The surface that this nanobody covers on its target, a putative molybdopterin oxidoreductase, is made of strands and neighbouring loops, where nonpolar side chains lie among charged ones. All structures and binding outcomes here are computed predictions, with no measured affinity behind them.

Target: MILKNIFLQGIFPFDGAGLEKAVPIHSQLSHFVPDGVINQTLYFRGGNSSAELITVVLMRDGVPMRYFPIAAKGDVHVPLRVVEDIDGGSLIELRLLADTGVSGSVVIDMGMVEH

Starting nanobody: QVQLVESGGGLVQAGGSLRLSCAASGSNFRFQTWGWYRQAPGKQREVVATSATENYNLYADSVKGRFTISRDNDKNTVDLQMNNLKPEDTADYYCRAAVQTGPTSPVRYWGQGTQVTVSS

Structure prediction before any mutation:
């Protein structure tokens, strides 16, 4: 079995569009899972430069899969022990929830393995 | 029963343009994502373009600036405008749409494909 590591990572500016509207962050934070491959998330690490709560949302084909709230001026590290397999043909992406008028930078580091 | 039907494929000279269309029938689903994929002989199927939301699209590096994906949620259609076509764009092109119909993982649908051939 051949394992391939996939990383969605970087530091990105954001402007919130409201607490009910998760907006795309950046095209670098997207990944197509190849046909015949299973993707599993291993961890999420995030940082929030703003003075308000934000939430990073892992999306699968436009549907929320996992939520990662990050406190104002804070950070999180989330090991993902209970994993739903993400099958081939899936579009994975990270979006952001923040209230309208909230802006800042988000640090993203999500690790995944494909096999 | 849901069916995705592609149209607009054909033979075109290098540098030319084609517009592919795909329509969903057999449901009134509002699909979350739409996409175009392609498969050349002897190669794995690869993503060409994705309509991730109505206002956010993703493209393979090889087609950026040449191809444009657009969707119409009211008609349940997605189109791919392909400009400045190259021989390496020759492939079967497949439409895809995804929807969540319950609390479980999204359901994905594929079309039967339409052939695009780009001659030198």
């Amino acid at each position: 079995m051949i394992l391939k590591n996939i990383f969605l990572q970087g530091i990105f500016p954001f402007d919130g569009a409201g607490l009910e509207k998760a907006v795309p962050i950046h095209s670098q934070l997207s990944h197509f899972v190849p046909d015949g491959v299973i993707n599993q998330t291993l961890y999420f690490r995030g940082g929030n430069s703003s003075a308000e709560l934000i939430t990073v949302v892992l999306m699968r084909d436009g549907v929320p899969m996992r939520y990662f709230p990050i406190a104002a001026k804070g950070d999180v590290h989330v090991p993902l022990r209970v994993v739903e397999d993400i099958d081939g043909g899936s579009l994975i992406e990270l979006r952001l929830l923040a209230d309208t008028g909230v802006s800042g930078s988000v640090v993203i580091d999500m690790g995944m393995v494909e096999h | 029963q849901v069916q995705l039907v592609e149209s607009g494929g054909g033979l075109v000279q290098a540098g030319g343009s084609l517009r592919l269309s795909c329509a969903a029938s057999g449901s009134n689903f509002r699909f979350q994502t739409w996409g175009w994929y392609r498969q050349a002989p002897g190669k794995q199927r690869e993503v060409v373009a994705t309509s991730a939301t109505e206002n956010y699209n993703l493209y393979a590096d090889s087609v950026k600036g040449r191809f444009t994906i657009s969707r119409d949620n009211d008609k349940n259609t997605v189109d791919l405008q392909m400009n400045n076509l190259k021989p390496e764009d020759t492939a079967d092109y497949y439409c895809r749409a995804a929807v969540q119909t319950g609390p479980t993982s999204p359901v994905r649908y594929w079309g039967q494909g339409t052939q695009v051939t780009v001659s030198s």

Numbering runs sequentially along each chain and follows no antibody scheme. At the start, the nanobody's CDR3 loop meets the target's Arg60, Asp61, Val63 and the stretch from Asp87 to Ser90. CDR1 lies against target residues Asp61 to Val63, CDR2 against Pro24, Ser27, Ser30 and Leu91, and the framework against Phe32. Every mutation is in the nanobody, and each mutant is compared with its parent, the best design so far.

## Mutant 1

What does Thr53Asp + Asn57Leu + Gln100Arg + Val107Ala do across CDR2 and CDR3?

Result: It is predicted to diminish binding and is dropped. Asp53 gains a salt bridge to the target's Arg95, Arg100 still rests on target Val63, and positions 57 and 107 make no lasting contact. Elsewhere, nanobody Gln32, Thr33 and Val47 lose packing against Gly62, Asp61 and Phe32 respectively, which may outweigh the gain.

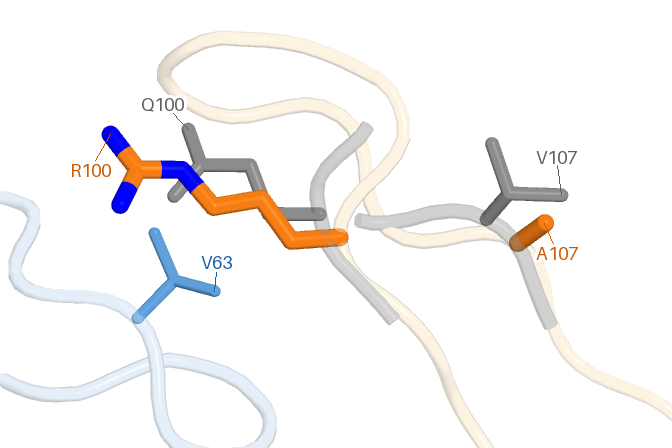
Gln100Arg and Val107Ala near Val63, with old side chains gray, new ones orange and target residues blue. The close-ups each come from a single predicted structure, whose polar contacts are dashed; only those that persist from model to model count as bonds in the text.

## Mutant 2

Does Arg108Lys in CDR3 matter, given that the charge stays positive?

Result: The swap is predicted to impair binding, so the parent stays. Lysine keeps the salt bridge to the target's Asp87 but loses the one to Asp61 and a hydrogen bond to the Gly88 backbone. In this parent, arginine's broader charged group seems to reach more partners.

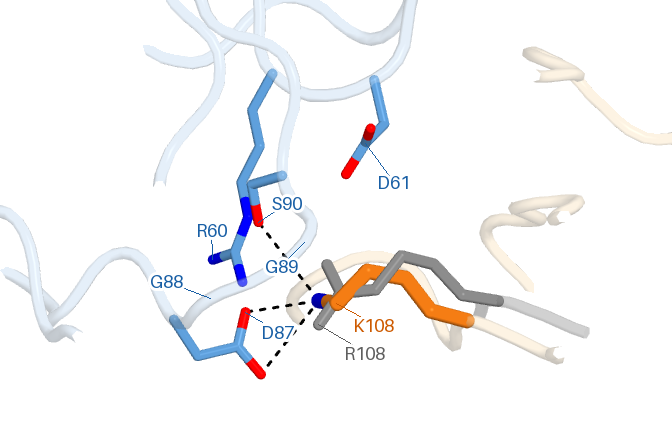
Arg108Lys among target residues Asp61, Asp87, Gly88 and Ser90.

## Mutant 3

What about Thr33Ile + Leu58Tyr + Ser105Thr + Arg108Val, involving all three CDRs?

Result: This set is predicted to be very harmful, and the nanobody can no longer be placed reliably. Valine cannot reproduce arginine's salt bridges to the target's Asp61 and Asp87, though the other mutations may share the blame.

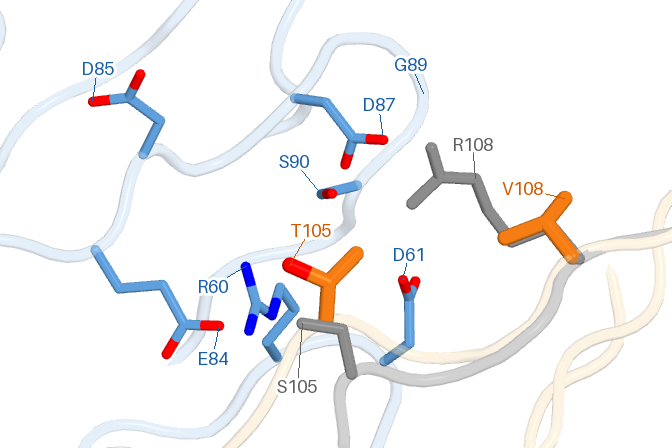
Arg108Val and Ser105Thr laid onto the parent's pose, near target Arg60, Asp61 and Asp87.

## Mutant 4

How does Gln32Lys + Thr33Val + Ala52Val + Arg108Lys fare across the same loops?

Result: It is predicted to boost binding greatly and becomes the parent. Val52 packs against the target's Glu93, which alanine only grazed, and Lys108 this time pairs with both Asp61 and Asp87. Lys32 and Val33 stay against target Gly62 and Asp61. Nanobody Thr53 also reaches Pro24, and the backbone of its Thr104 bonds to Arg60. The loops appear to fit more closely, but no single mutation can be credited.

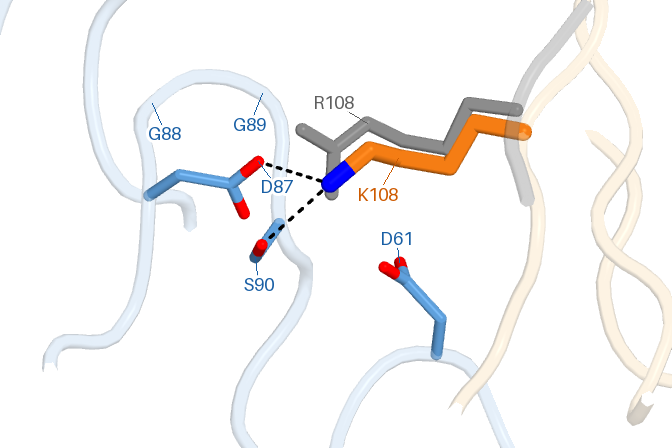
Arg108Lys beside target Asp61, Asp87 and Ser90.

## Mutant 5

What happens when Leu58Phe puts an aromatic ring into CDR2?

Result: The ring is predicted to diminish binding sharply. Leucine rests on the target's Ser27, while phenylalanine also touches Pro24, His26, Ser30 and Glu93, and nanobody Tyr56 loses its hydrogen bond to Ser27. The bulk may disturb how CDR2 sits, so more contact need not mean a better fit.

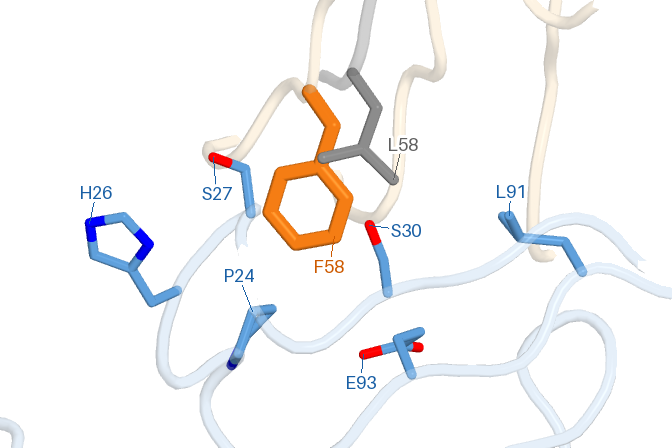
Leu58Phe with target Pro24, His26, Ser27, Ser30 and Glu93.

## Mutant 6

And a small polar side chain there, Leu58Ser?

Result: Serine is predicted to impair binding severely, leaving no dependable model of the complex. Together with phenylalanine, it suggests that this position prefers a nonpolar side chain of moderate size.

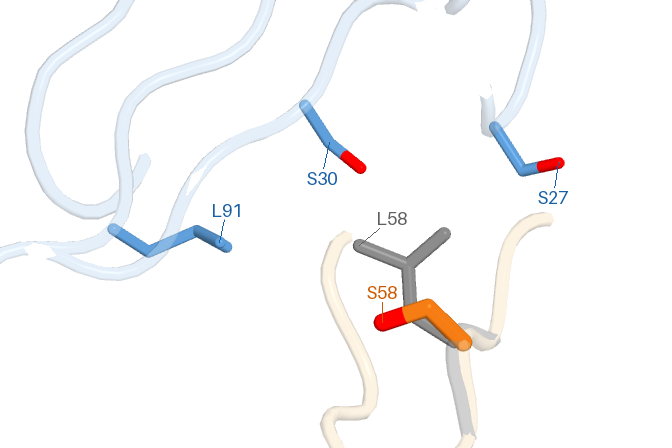
Leu58Ser superimposed on the parent's pose, near target Ser27, Ser30 and Leu91.

## Mutant 7

What follows from Tyr56Lys + Arg96Tyr + Pro103Tyr + Lys108Arg in CDR2 and CDR3?

Result: The combination is predicted to be highly harmful. No convincing placement emerges, so its contacts cannot be read. One suspect is the removal of Arg96, which in the parent pairs with the target's Asp61 and bonds to the Gly89 backbone.

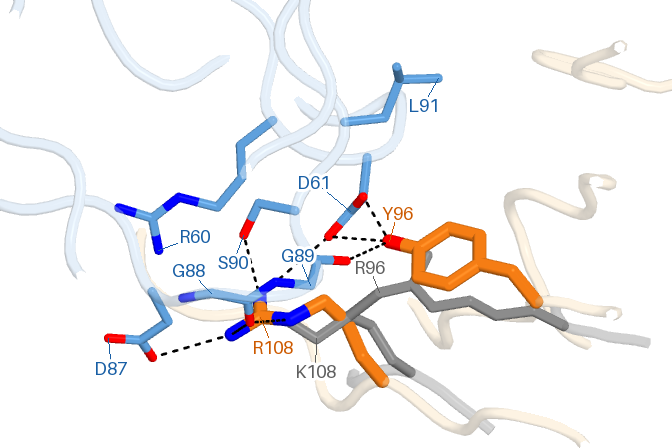
Lys108Arg and Arg96Tyr near target Asp61, Asp87 and Gly89.

## Mutant 8

How does a shift toward negative charge, Lys32Asp + Tyr56Gly + Arg96His + Thr104Tyr, turn out?

Result: It is predicted to diminish binding greatly, and the docking becomes uncertain. Less positive charge near the target's Asp61 could be responsible, as could the loss of the ring that covered Pro24.

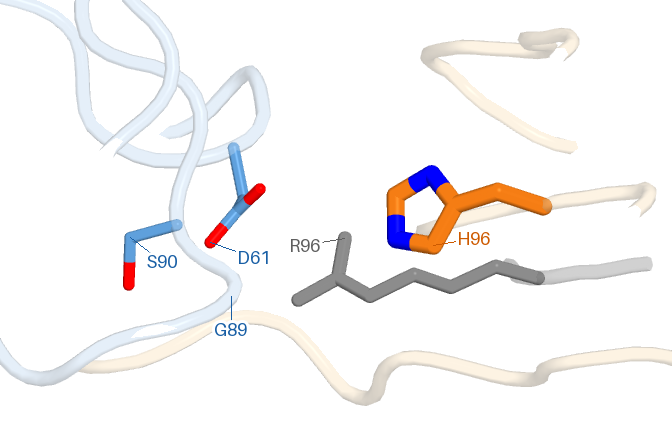
Arg96His with target Asp61, Gly89 and Ser90.

## Mutant 9

What does Gln100Arg in CDR3 do by itself?

Result: Alone, it is predicted to impair binding strongly. Either side chain lies against the target's Val63, but nanobody Thr53 leaves Pro24 and Thr104 loses its bond to Arg60. The longer, charged residue may shift the fit well beyond its own site.

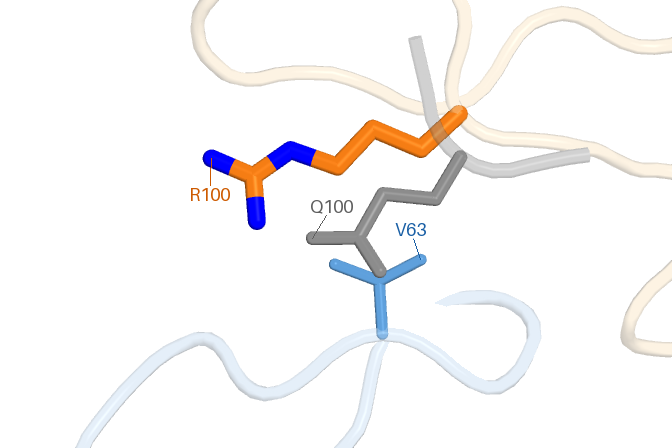
Gln100Arg beside target Val63.

## Mutant 10

Where does Thr53Asp + Tyr56Trp + Leu58Ile + Arg96Val, mostly in CDR2, lead?

Result: These mutations are predicted to be very harmful. Trp56 spreads over the target's Pro24, Ile25 and His26, but Asp53 and Ile58 only skim the surface. Val96 keeps neither of arginine's links to target Asp61 and Gly89, so losses in both loops probably contribute.

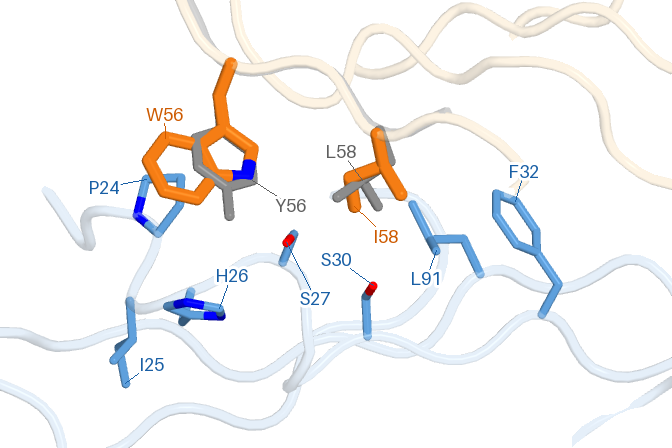
Tyr56Trp and Leu58Ile near target Pro24, Ile25, His26 and Ser27.

## Mutant 11

What should we expect of Lys32Tyr + Thr50Ser + Thr104Val + Ser105Thr, spread over the CDRs?

Result: The set is predicted to diminish binding severely, with no trustworthy pose. In the parent, Lys32 touches the target's Gly62, Thr104 bonds to Arg60 through its own backbone, and the other two hardly make contact. Such modest roles do not explain so large an effect.

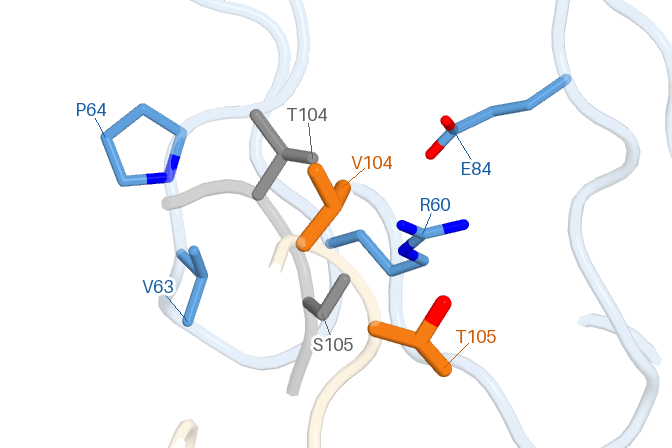
Thr104Val and Ser105Thr near target Arg60, Val63 and Pro64.

## Mutant 12

How does Val33Asn + Leu58Met + Arg96Ser + Ala98Ser, with several small polar residues, compare?

Result: It is predicted to impair binding greatly. Asn33 stays on the target's Asp61 and Ser98 bonds to that residue's backbone, but Ser96 holds nothing steadily. The nanobody shifts, and CDR2, including Met58, loosens from target Pro24, Ser27 and Glu93. The new bond apparently cannot compensate.

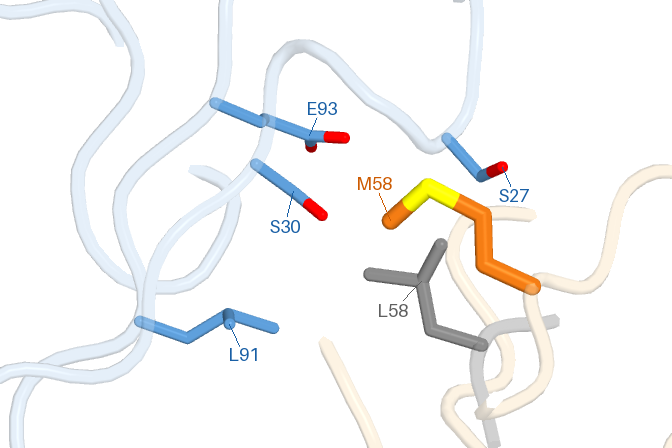
Leu58Met with target Ser27, Ser30, Leu91 and Glu93.

## Mutant 13

What comes of Tyr56Leu + Arg96Lys + Pro106Leu + Lys108Ser, mostly in CDR3?

Result: This combination is predicted to be severely harmful and yields no reliable complex. All three altered CDR3 residues touch the target's Asp61 in the parent, so disruption there is a plausible cause, even with a positive charge kept at 96.

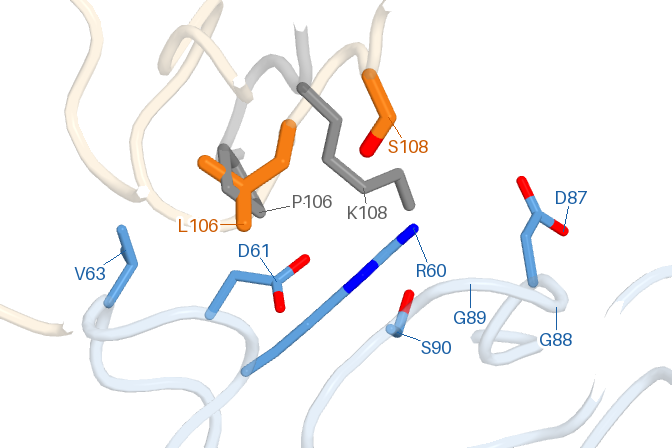
Pro106Leu and Lys108Ser near target Arg60, Asp61, Val63 and Asp87.

## Mutant 14

What does removing one methyl group from CDR2, with Thr53Ser, do?

Result: The mutation is predicted to diminish binding. Serine gives up threonine's packing against the target's Pro24, although nanobody Tyr56 gains a bond to the His26 backbone. The methyl probably supplies useful nonpolar contact with the proline ring.

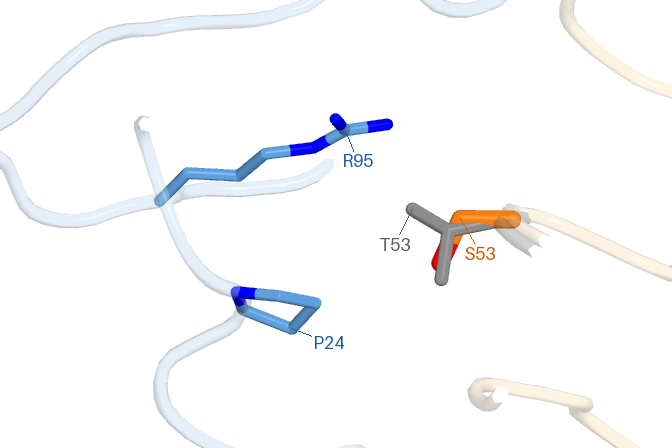
Thr53Ser with target Pro24 and Arg95.

## Mutant 15

How does CDR3 respond to Pro106Tyr?

Result: Tyrosine is predicted to impair binding. It still lies against the target's Arg60, Asp61 and Val63 and adds a hydrogen bond to Asp61. However, nanobody Thr104 loses its bond to Arg60, and Lys108 its packing against Asp61. Compact, rigid proline may hold the loop in a more suitable shape.

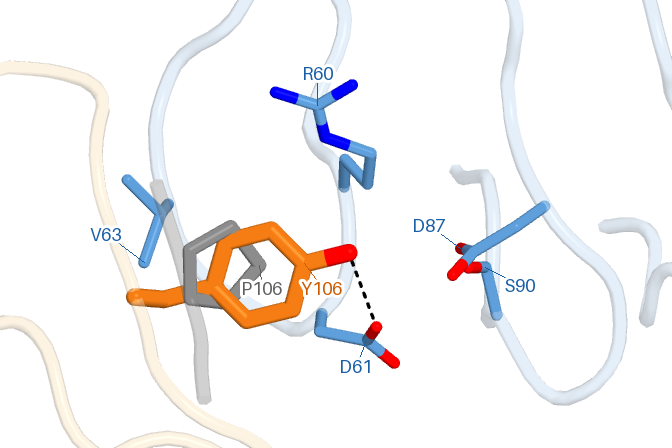
Pro106Tyr beside target Arg60, Asp61 and Val63.

## Mutant 16

What happens when Tyr56Phe takes a hydroxyl out of CDR2?

Result: The change is predicted to improve binding and is carried forward. The hydrogen bond to the target's Ser27 backbone disappears, but the ring now packs against His26 and Ser27 as well as Pro24. Burying a hydroxyl means stripping water from it, and here close packing seems worth more than the bond.

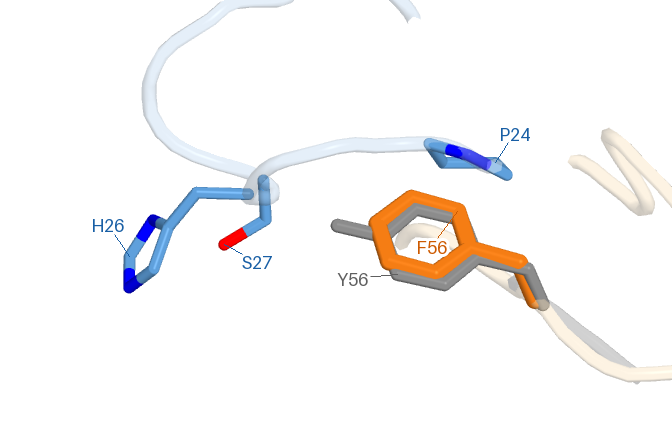
Tyr56Phe with target Pro24, His26 and Ser27.

## Mutant 17

What does Arg96Glu + Pro103Thr + Thr104Ser + Lys108Arg, all within CDR3, bring?

Result: It is predicted to be very harmful, and no credible pose remains. Glutamate cannot donate the hydrogen bond that Arg96 gives the target's Gly89 backbone, and nearby Asp61 may repel it, although its effect is not isolated.

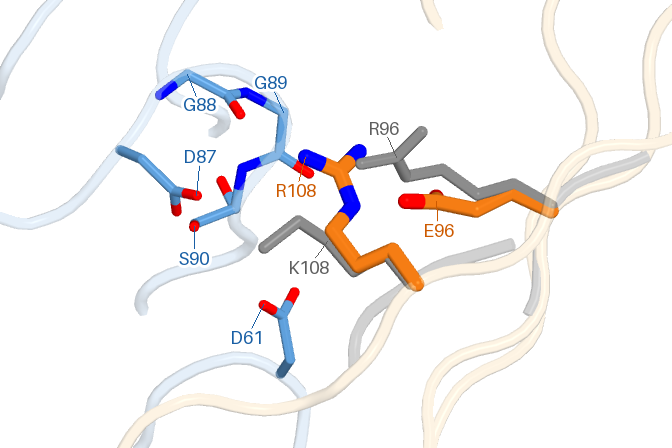
Lys108Arg and Arg96Glu overlaid on the parent's pose, near target Asp61, Asp87 and Gly89.

## Mutant 18

How about Thr53Asp + Leu58Thr + Thr104Ser + Pro106Val, split between CDR2 and CDR3?

Result: Together they are predicted to diminish binding sharply. Thr58, Ser104 and Val106 retain their predecessors' contacts. Asp53, though, only brushes the target's Pro24, and nanobody Lys108 loses its salt bridge to Asp61. These losses may outweigh new contacts with target Leu91 and Arg95.

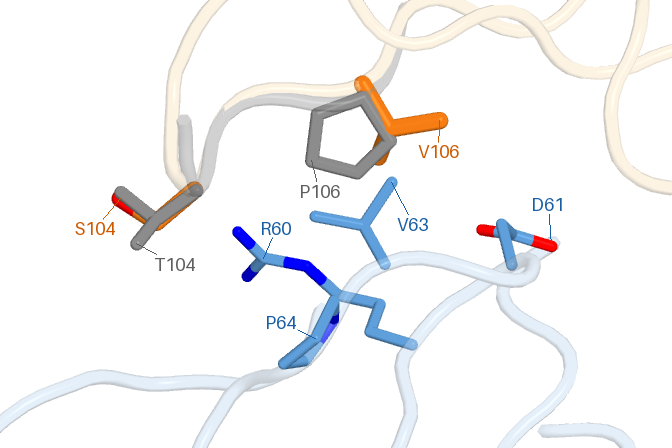
Pro106Val and Thr104Ser near target Arg60, Asp61 and Val63.

## Mutant 19

What does Phe29Leu + Arg30Asp + Asn55Asp + Val107Glu do, placing an acidic residue in each CDR?

Result: The set is predicted to be helpful and is kept. None of these positions touches the target steadily before or after, though nanobody Leu58 gains packing against the target's Phe32. The contacts do not explain how the mutations bring this about.

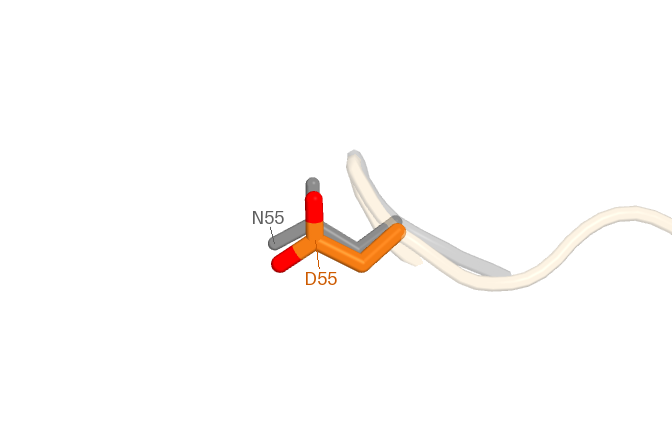
Asn55Asp, with no target residue close enough to be drawn.

## What this target wants

The best design is mutant 19, which is predicted to improve binding greatly over the start and has a confidently modelled interface. It carries Phe29Leu + Arg30Asp + Gln32Lys + Thr33Val + Ala52Val + Asn55Asp + Tyr56Phe + Val107Glu + Arg108Lys.

Final nanobody: QVQLVESGGGLVQAGGSLRLSCAASGSNLDFKVWGWYRQAPGKQREVVATSVTEDFNLYADSVKGRFTISRDNDKNTVDLQMNNLKPEDTADYYCRAAVQTGPTSPEKYWGQGTQVTVSS

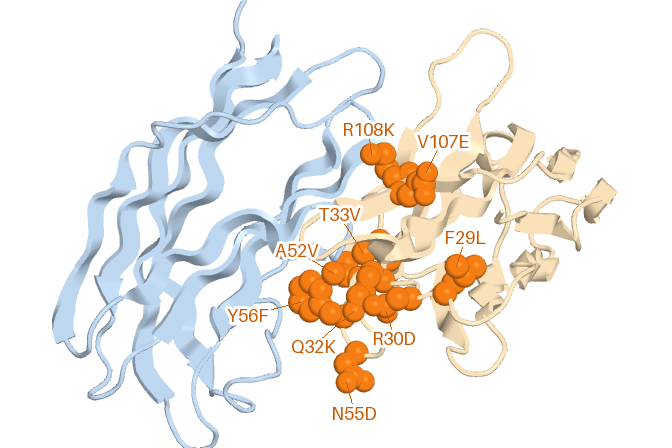
The final complex, with the target pale blue, the nanobody pale orange and side chains that differ from the start as orange spheres.

In CDR3, the predictions favor positive side chains facing the target's Asp61 and its Asp87 to Ser90 stretch. In the final design, Arg96 bonds to the Gly89 backbone, while Lys108 pairs with Asp61 and bonds to Ser90. Every mutant lacking Arg96 fares much worse, though each carries other mutations too, and the choice between lysine and arginine at 108 seems to depend on context. Nanobody Gln100 and Pro106 suit the surface around target Val63.

In CDR2, the predictions favor well-sized, largely nonpolar packing: Thr53 on the target's Pro24, Phe56 across Pro24, His26 and Ser27, and Leu58 against Ser27 and Phe32. Nanobody Val33 and Val52 add packing around target Leu91, though neither is tested alone.

The models argue against phenylalanine or serine at nanobody position 58, serine at 53, arginine at 100 and tyrosine at 106. They accept acidic residues at positions outside the contact surface, and they tend to disfavor a new hydrogen bond or salt bridge that comes at the cost of existing packing.